The target is a DUF469 domain-containing protein from Piscirickettsiaceae, and the sequence used here may be just one domain of it. Its binding site combines the exposed edge of a beta sheet, a neighboring helix rich in acidic residues, and a hydrophobic patch near the C-terminus.

Target sequence: MSIEQTTQRNRRLRKKLFVGEFTVHVFEVTLQLKEMSLESFEQFVDEFIDVIEENHLILGGSGDGTRQFRGIVASEKRYASATEEDRKTIEAWLKKQPQCDEATVGELVDMNDVF

Starting design, a 72-residue minibinder: QRVRLTEREQFELFQLLRDAGVTAVVILPAAEGEDPEGPKIDVTDRGRVYLEPSDEPLTVAELAERILRRLQ

Backbone model:
Amino acid sequence: MSIEQTTQRNRRLRKKLFVGEFTVHVFEVTLQLKEMSLESFEQFVDEFIDVIEENHLILGGSGDGTRQFRGIVASEKRYASATEEDRKTIEAWLKKQPQCDEATVGELVDMNDVF
Amino acid sequence: QRVRLTEREQFELFQLLRDAGVTAVVILPAAEGEDPEGPKIDVTDRGRVYLEPSDEPLTVAELAERILRRLQ
Repeated sequence: MSIEQTTQRNRRLRKKLFVGEFTVHVFEVTLQLKEMSLESFEQFVDEFIDVIEENHLILGGSGDGTRQFRGIVASEKRYASATEEDRKTIEAWLKKQPQCDEATVGELVDMNDVF
Repeated sequence: QRVRLTEREQFELFQLLRDAGVTAVVILPAAEGEDPEGPKIDVTDRGRVYLEPSDEPLTVAELAERILRRLQ
């Protein structure tokens, strides 16, 4: 099989796997929160998602029953990357929240390298 | 033993749901005092998904299917 034929066949695979020219960058958020009720936690998360949506981003995350919340933020569009401006906007909002003892916003990373 | 989604499985679920307009998938800590027989799933009319893990052994695809049905 020639290099050209392998390259053409592999384009669909690169798109399916989000690699090569289809690489998508995302960023992680790790929060250390003050103790709060589950109701207050849900309210905080709703407010955070409001900001996520306003910036055309999406969020997947979890709280673990302690004071930590971890999430991954990505562009709302499947083949677009989150940007440095997105990181800074989310970080600035989080650092203003009284519920956060700490907010760590990770660098943009290849989506495939997060796990 | 409770079955929990790994971070990878959670992200896979998230990617399956984004084409349906879901903007967030958040796994809540386990609630005390309730004994739900299946995964607790709350889908808002704005396309936000809140999940509580359960002992039911659902695959990511099966969980996504349940969520998508509630978006109807």

All structures and outcomes here are computed, with each effect on binding judged from a model of the interface rather than measured.

At the start, Val25 and Ile27 in the binder's first strand make backbone hydrogen bonds to the target's Leu59, Gly61 and Gly63, extending its sheet. The binder's first helix lies on one side of this pairing, and its third strand faces the acidic helix on the other. Every mutation is in the binder, and each trial is made on and compared with the running best.

The first trial, A31R, changes a loop alanine that has no steady contact with the target. Predicted binding is improved. Arg31 rests against the target's Leu38 and forms a salt bridge with Glu42. Arginine probably suits this spot because its long aliphatic stem can cover a hydrophobic residue while its charged tip reaches an acid. The mutation is carried forward.

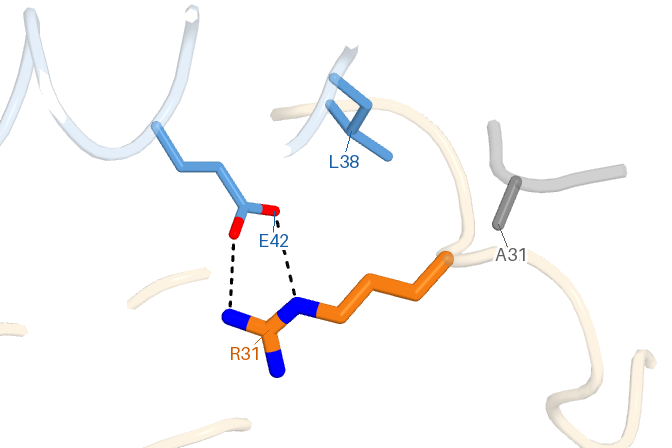
A31R beside the target's Leu38 and Glu42, with the old side chain in gray, the new one in orange and target residues in blue. The close-ups each come from a single predicted structure, whose polar contacts are dashed; the discussion ignores those that don't recur across predictions.

Next comes F11L+R46A. Phe11, in the first helix, touches the target's Ile72, Met111 and Phe115, while Arg46, in a loop, forms salt bridges with Asp50 and Glu53. This variant is expected to be a weaker binder. Leu11 no longer reaches Phe115, and Ala46 only grazes Glu53. Either the reduced hydrophobic coverage or the lost charge pairing could be responsible.

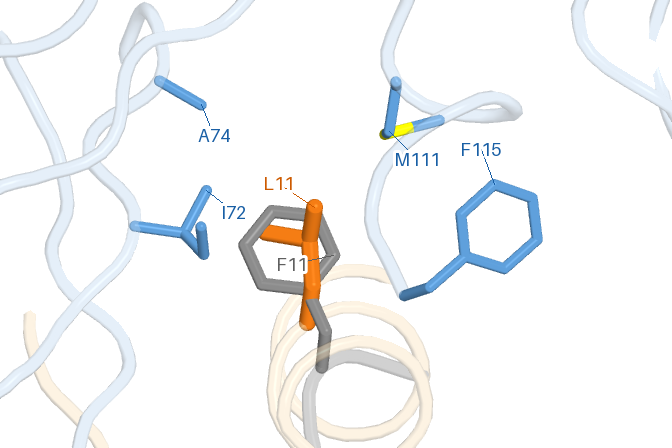
F11L with the target's Ile72, Ala74, Met111 and Phe115.

R31K+Y50N replaces the arginine that contacts Leu38 and Glu42, along with a third-strand tyrosine that hydrogen-bonds to the target's Asp46. The predicted effect is negative. Lys31 still touches Leu38 but makes no salt bridge despite its charge, and Asn50 has no steady contact. The binder's Arg48 also loses its hydrogen bond to the Asp46 backbone. Both replacements may simply be too short, though their effects can't be separated.

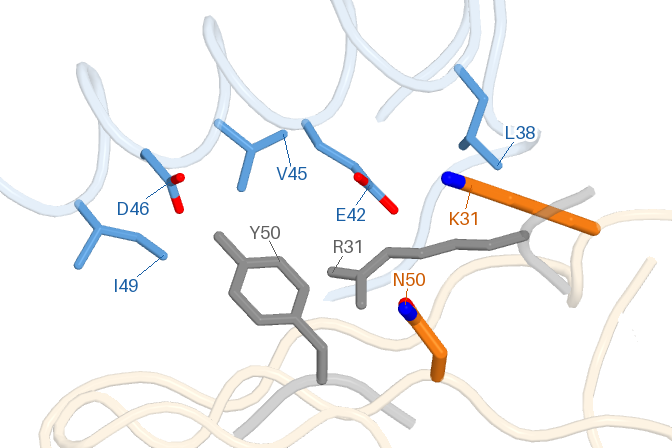
R31K+Y50N with the target's Leu38, Glu42, Val45, Asp46 and Ile49.

E7W alters a glutamate in the first helix that pairs with the target's Arg70 and touches Phe115. Predicted binding is reduced. Trp7 spreads across Arg70, Gly71, Ile72 and Phe115, but it cannot form the salt bridge, and the binder's Gln15 and Arg18 lose contacts with the target's Lys77–Arg78 loop. The extra surface apparently doesn't make up for those losses.

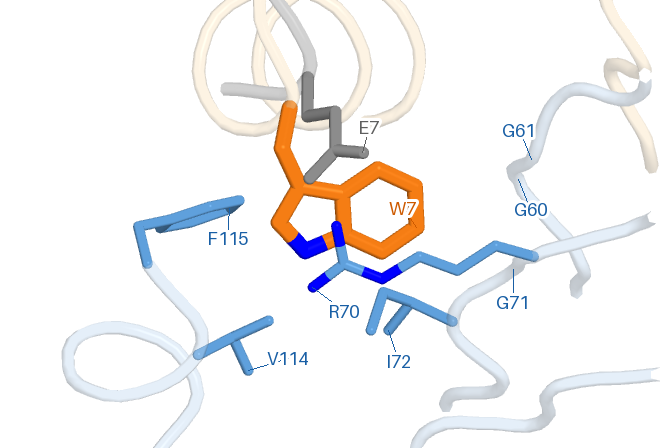
E7W among the target's Arg70, Gly71, Ile72 and Phe115.

With R31F, the arginine spanning Leu38 and Glu42 becomes aromatic. The result is expected to be a weaker binder. Phe31 keeps the Leu38 contact but has no charge to offer Glu42. Together with the alanine and lysine variants, this suggests that the salt bridge is an important part of what arginine provides.

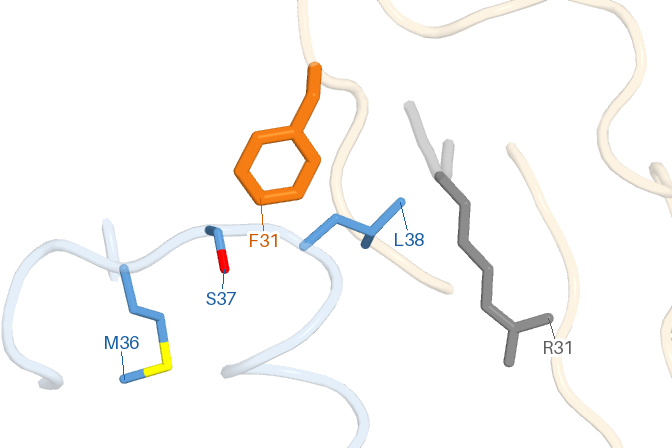
R31F near the target's Met36, Ser37 and Leu38, with the old binder superimposed on the new model.

Q10K+F14V changes two residues in the first helix. Gln10 hydrogen-bonds to the backbone of the target's Gly61, and Phe14 lies against Ile58 and Leu59. Predicted binding is essentially unchanged, so the running best stays. Lys10 hydrogen-bonds to Ser62, Val14 keeps both hydrophobic contacts, and the binder's Glu7 loses its salt bridge with Arg70. A smaller nonpolar residue seems tolerable at position 14, although gains and losses may be cancelling.

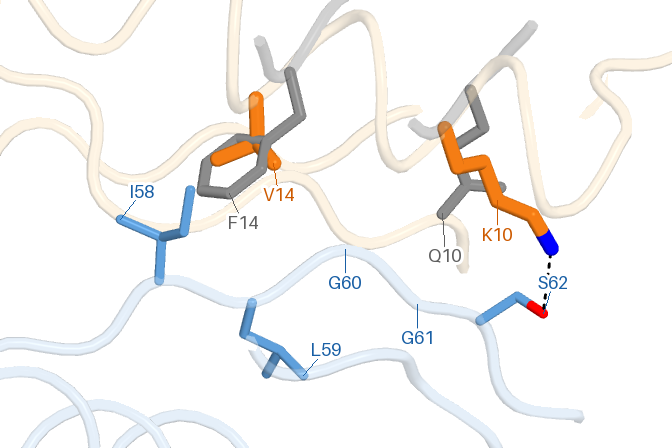
Q10K+F14V along the target's strand from Ile58 to Ser62.

F14Y adds just a hydroxyl to the ring that sits against Ile58 and Leu59. Here the predicted effect is negative. Tyr14 touches Ile58 but loses Leu59. Since valine keeps both, the likely problem is fitting a longer, polar-tipped side chain into a snug nonpolar space.

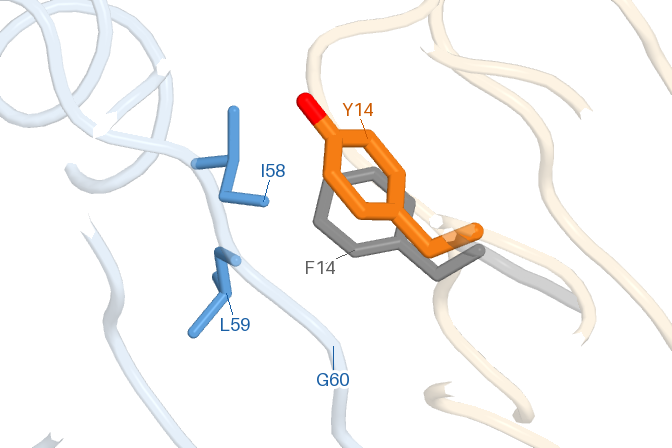
F14Y next to the target's Ile58, Leu59 and Gly60.

Y50G removes the side chain that hydrogen-bonds to the target's Asp46. Predicted binding drops. Gly50 makes no steady contact, Arg48 again loses its bond to the Asp46 backbone, and the binder's Asp42 ends up near Asp46, like charge against like. Tyr50 probably helps position this side of the interface, and glycine may also loosen the strand.

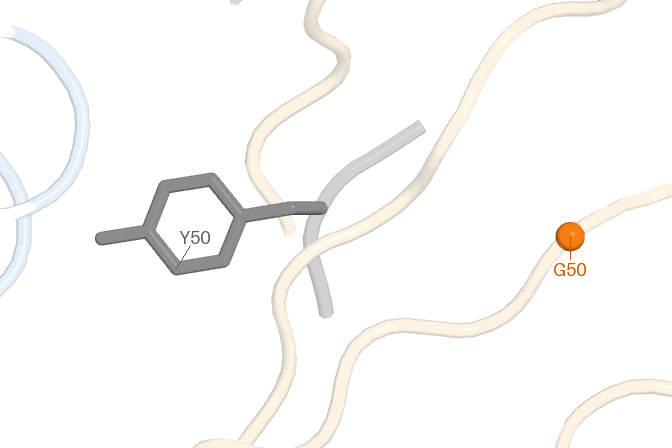
Y50G, with the old binder superimposed on the new model and no target residue close enough to draw.

In V22A+E52Y, the loop residue Val22 only brushes the target's Ile58, and Glu52 in the third strand has no steady contact. The pair is expected to give a stronger binder. Ala22 remains marginal, while Tyr52 hydrogen-bonds to the target's Glu42. Exchanging a negative charge for a hydrogen-bond donor beside the acidic helix is a plausible explanation, but neither mutation is tried alone. Both join the running best.

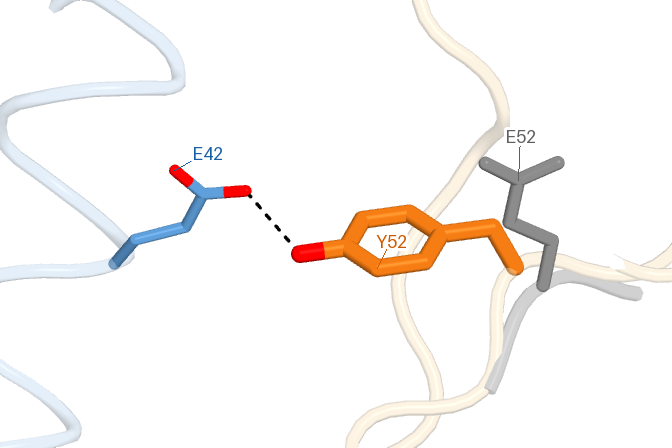
E52Y and the target's Glu42.

T23M+V25R falls on the sheet pairing. Thr23, in the loop before the first strand, hydrogen-bonds to the target's Glu53 and the Leu59 backbone, and Val25 makes backbone bonds with Leu59 and Gly61. Predicted binding is greatly reduced. The model can no longer place the binder with confidence, so new contacts can't be read. Two long side chains, one of them charged, may disrupt a segment that relies on compact, beta-branched residues.

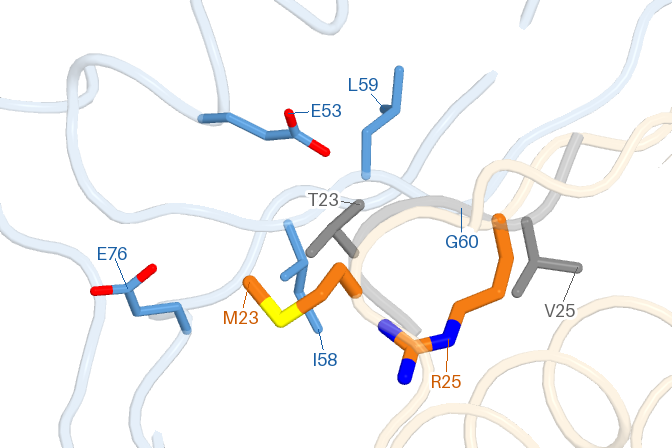
T23M+V25R with the target's Glu53, Ile58, Leu59, Gly60 and Glu76.

F11M+I27R replaces the ring touching Ile72, Met111 and Phe115, and the strand isoleucine that pairs with Gly61 and Gly63 and leans on Ser62. This is expected to be a weaker binder. Met11 loses Met111, while Arg27 keeps the same backbone bonds and the Ser62 contact. Poorer coverage of the hydrophobic patch would fit the earlier leucine variant, but the arginine may contribute too.

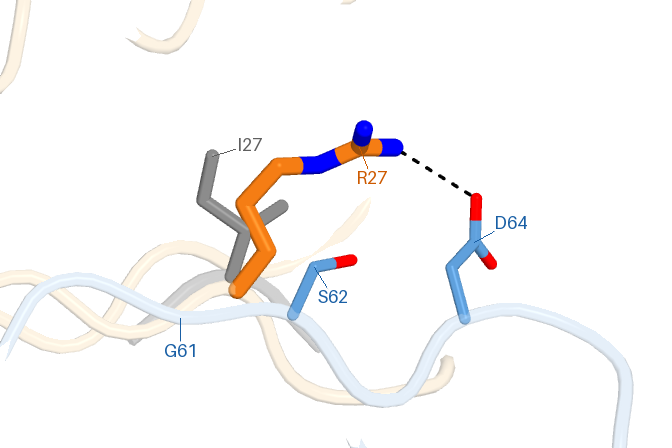
I27R beside the target's Gly61, Ser62 and Asp64.

Q10E+G38E introduces two acids. Gln10 by now hydrogen-bonds to the target's Ser62, and Gly38 is a loop residue without steady contact. The predicted effect is positive, and both mutations are kept. Glu10 retains the Ser62 bond, Glu38 makes no steady contact, and the binder's Glu7 gains side-chain packing against Arg70. Added negative charge in the vicinity of that arginine might help, but the contacts don't establish a cause.

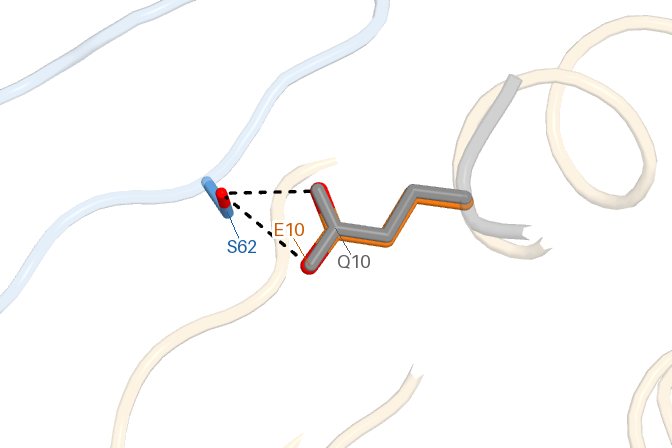
Q10E and the target's Ser62.

P53Y+L68R changes a loop proline and a leucine in the second helix, neither in steady contact with the target. Predicted binding is improved, and the pair is carried forward. The new residues make no steady contacts either. Elsewhere, the binder's Arg8 touches Phe115, Phe11 reaches Val114 and Arg18 bonds to the Lys77 backbone, while Thr23 loses its backbone bond with Leu59. Any benefit is presumably indirect, perhaps through how the first helix sits.

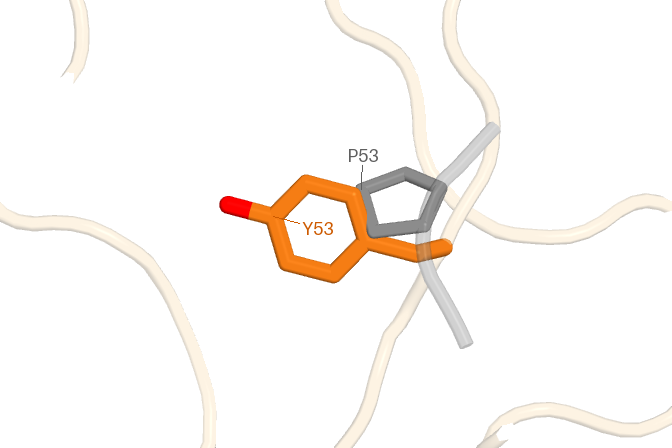
P53Y, with no target residue close enough to draw.

F14K puts a charge in place of the ring now resting on the target's Ile58, Leu59 and Gly60. The variant is expected to be a far weaker binder. The binder shifts on the target, Lys14 ends up against Met111 and Phe115, and both the Glu7 salt bridge and the Glu10 hydrogen bond disappear. Burying a charge at the original spot is probably too costly, consistent with the milder penalty for tyrosine.

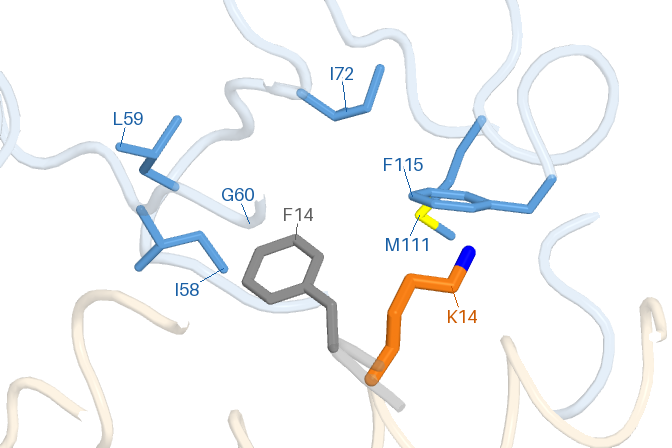
F14K with the target's Ile58, Leu59, Gly60, Ile72, Met111 and Phe115.

I27V+L28A trims two residues in the first strand. Ile27 pairs with the target's Gly61 and Gly63 and touches Ser62, and Leu28 contacts Phe41 and Gly63. Predicted binding is reduced. Val27 preserves the isoleucine's contacts, whereas Ala28 only skims Leu38, Phe41 and Gly63. Lost packing at position 28 is the likelier cause, though it isn't isolated.

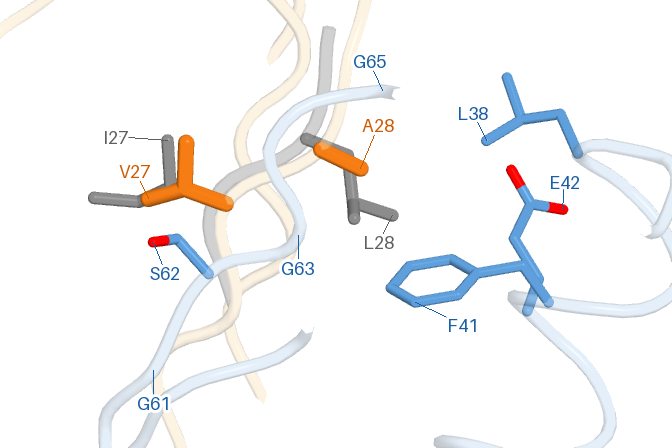
I27V+L28A with the target's Leu38, Phe41 and Gly61 to Gly63.

E7F+P29F replaces the glutamate that contacts Arg70 and Phe115, and a loop proline lying against the target's Asp64 and Gly65. The predicted effect is negative. Phe7 touches the target's Glu28, Arg70 and Ile72 without a salt bridge. Phe29 contacts Ser62 and bonds to Gly63 through its backbone, and the binder's Arg31 loses its pairing with Glu42. As with tryptophan, an aromatic at position 7 seems a poor trade, and removing the proline may also disturb the loop that carries Arg31.

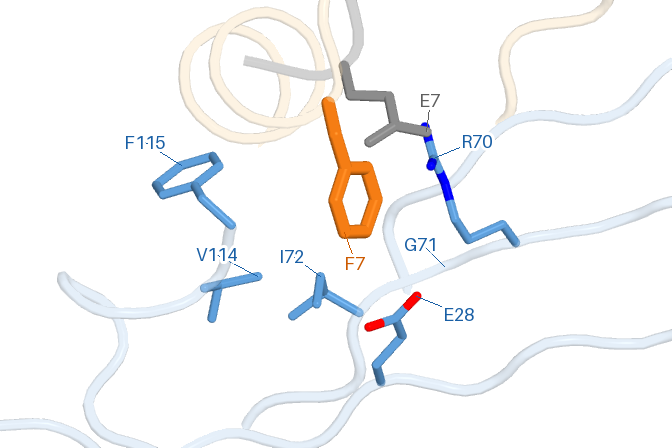
E7F with the target's Glu28, Arg70, Ile72 and Phe115.

The best design overall carries Q10E+V22A+A31R+G38E+E52Y+P53Y+L68R. It is predicted to be a far stronger binder than the start, and its interface is modelled with confidence.

Final sequence: QRVRLTEREEFELFQLLRDAGATAVVILPAREGEDPEEPKIDVTDRGRVYLYYSDEPLTVAELAERIRRRLQ

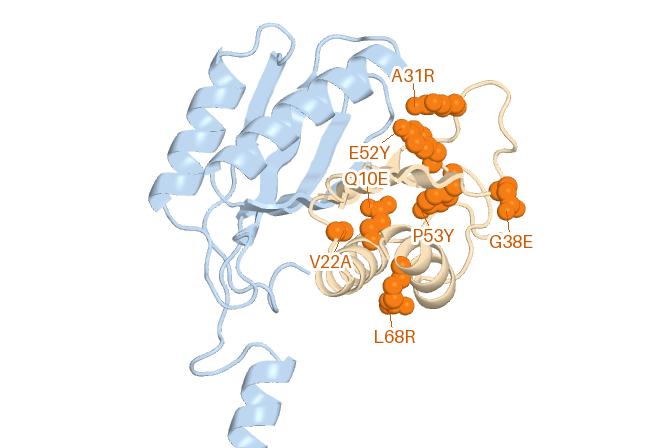
The final complex, with the target in pale blue, the binder in pale orange and side chains that differ from the start as orange spheres.

For this target, the predictions favor a binder that extends the sheet along Leu59 to Gly63, with beta-branched residues at binder positions 25 and 27 and a leucine at 28 to reach the target's Phe41. On one side, they favor nonpolar anchors: Phe11 over the target's Ile72, Met111, Val114 and Phe115, and a hydrophobic residue at 14 against Ile58 and Leu59. Acids suit the nearby rim, with Glu7 facing the target's Arg70 and Glu10 facing Ser62.

On the other side, the target's acidic helix is best met by long cations and hydrogen-bond donors. The binder's Arg31 and Tyr52 engage Glu42, Tyr50 engages Asp46, and Arg46 and Arg48 between them cover Asp46, Asp50 and Glu53. The changes to avoid are polar or charged groups at position 14, aromatics at 7, and loss of the arginine at 31 or the tyrosine at 50. On the evidence of paired mutations only, the predictions also argue against smaller side chains at 11, 28 and 46, and long ones at 23 and 25.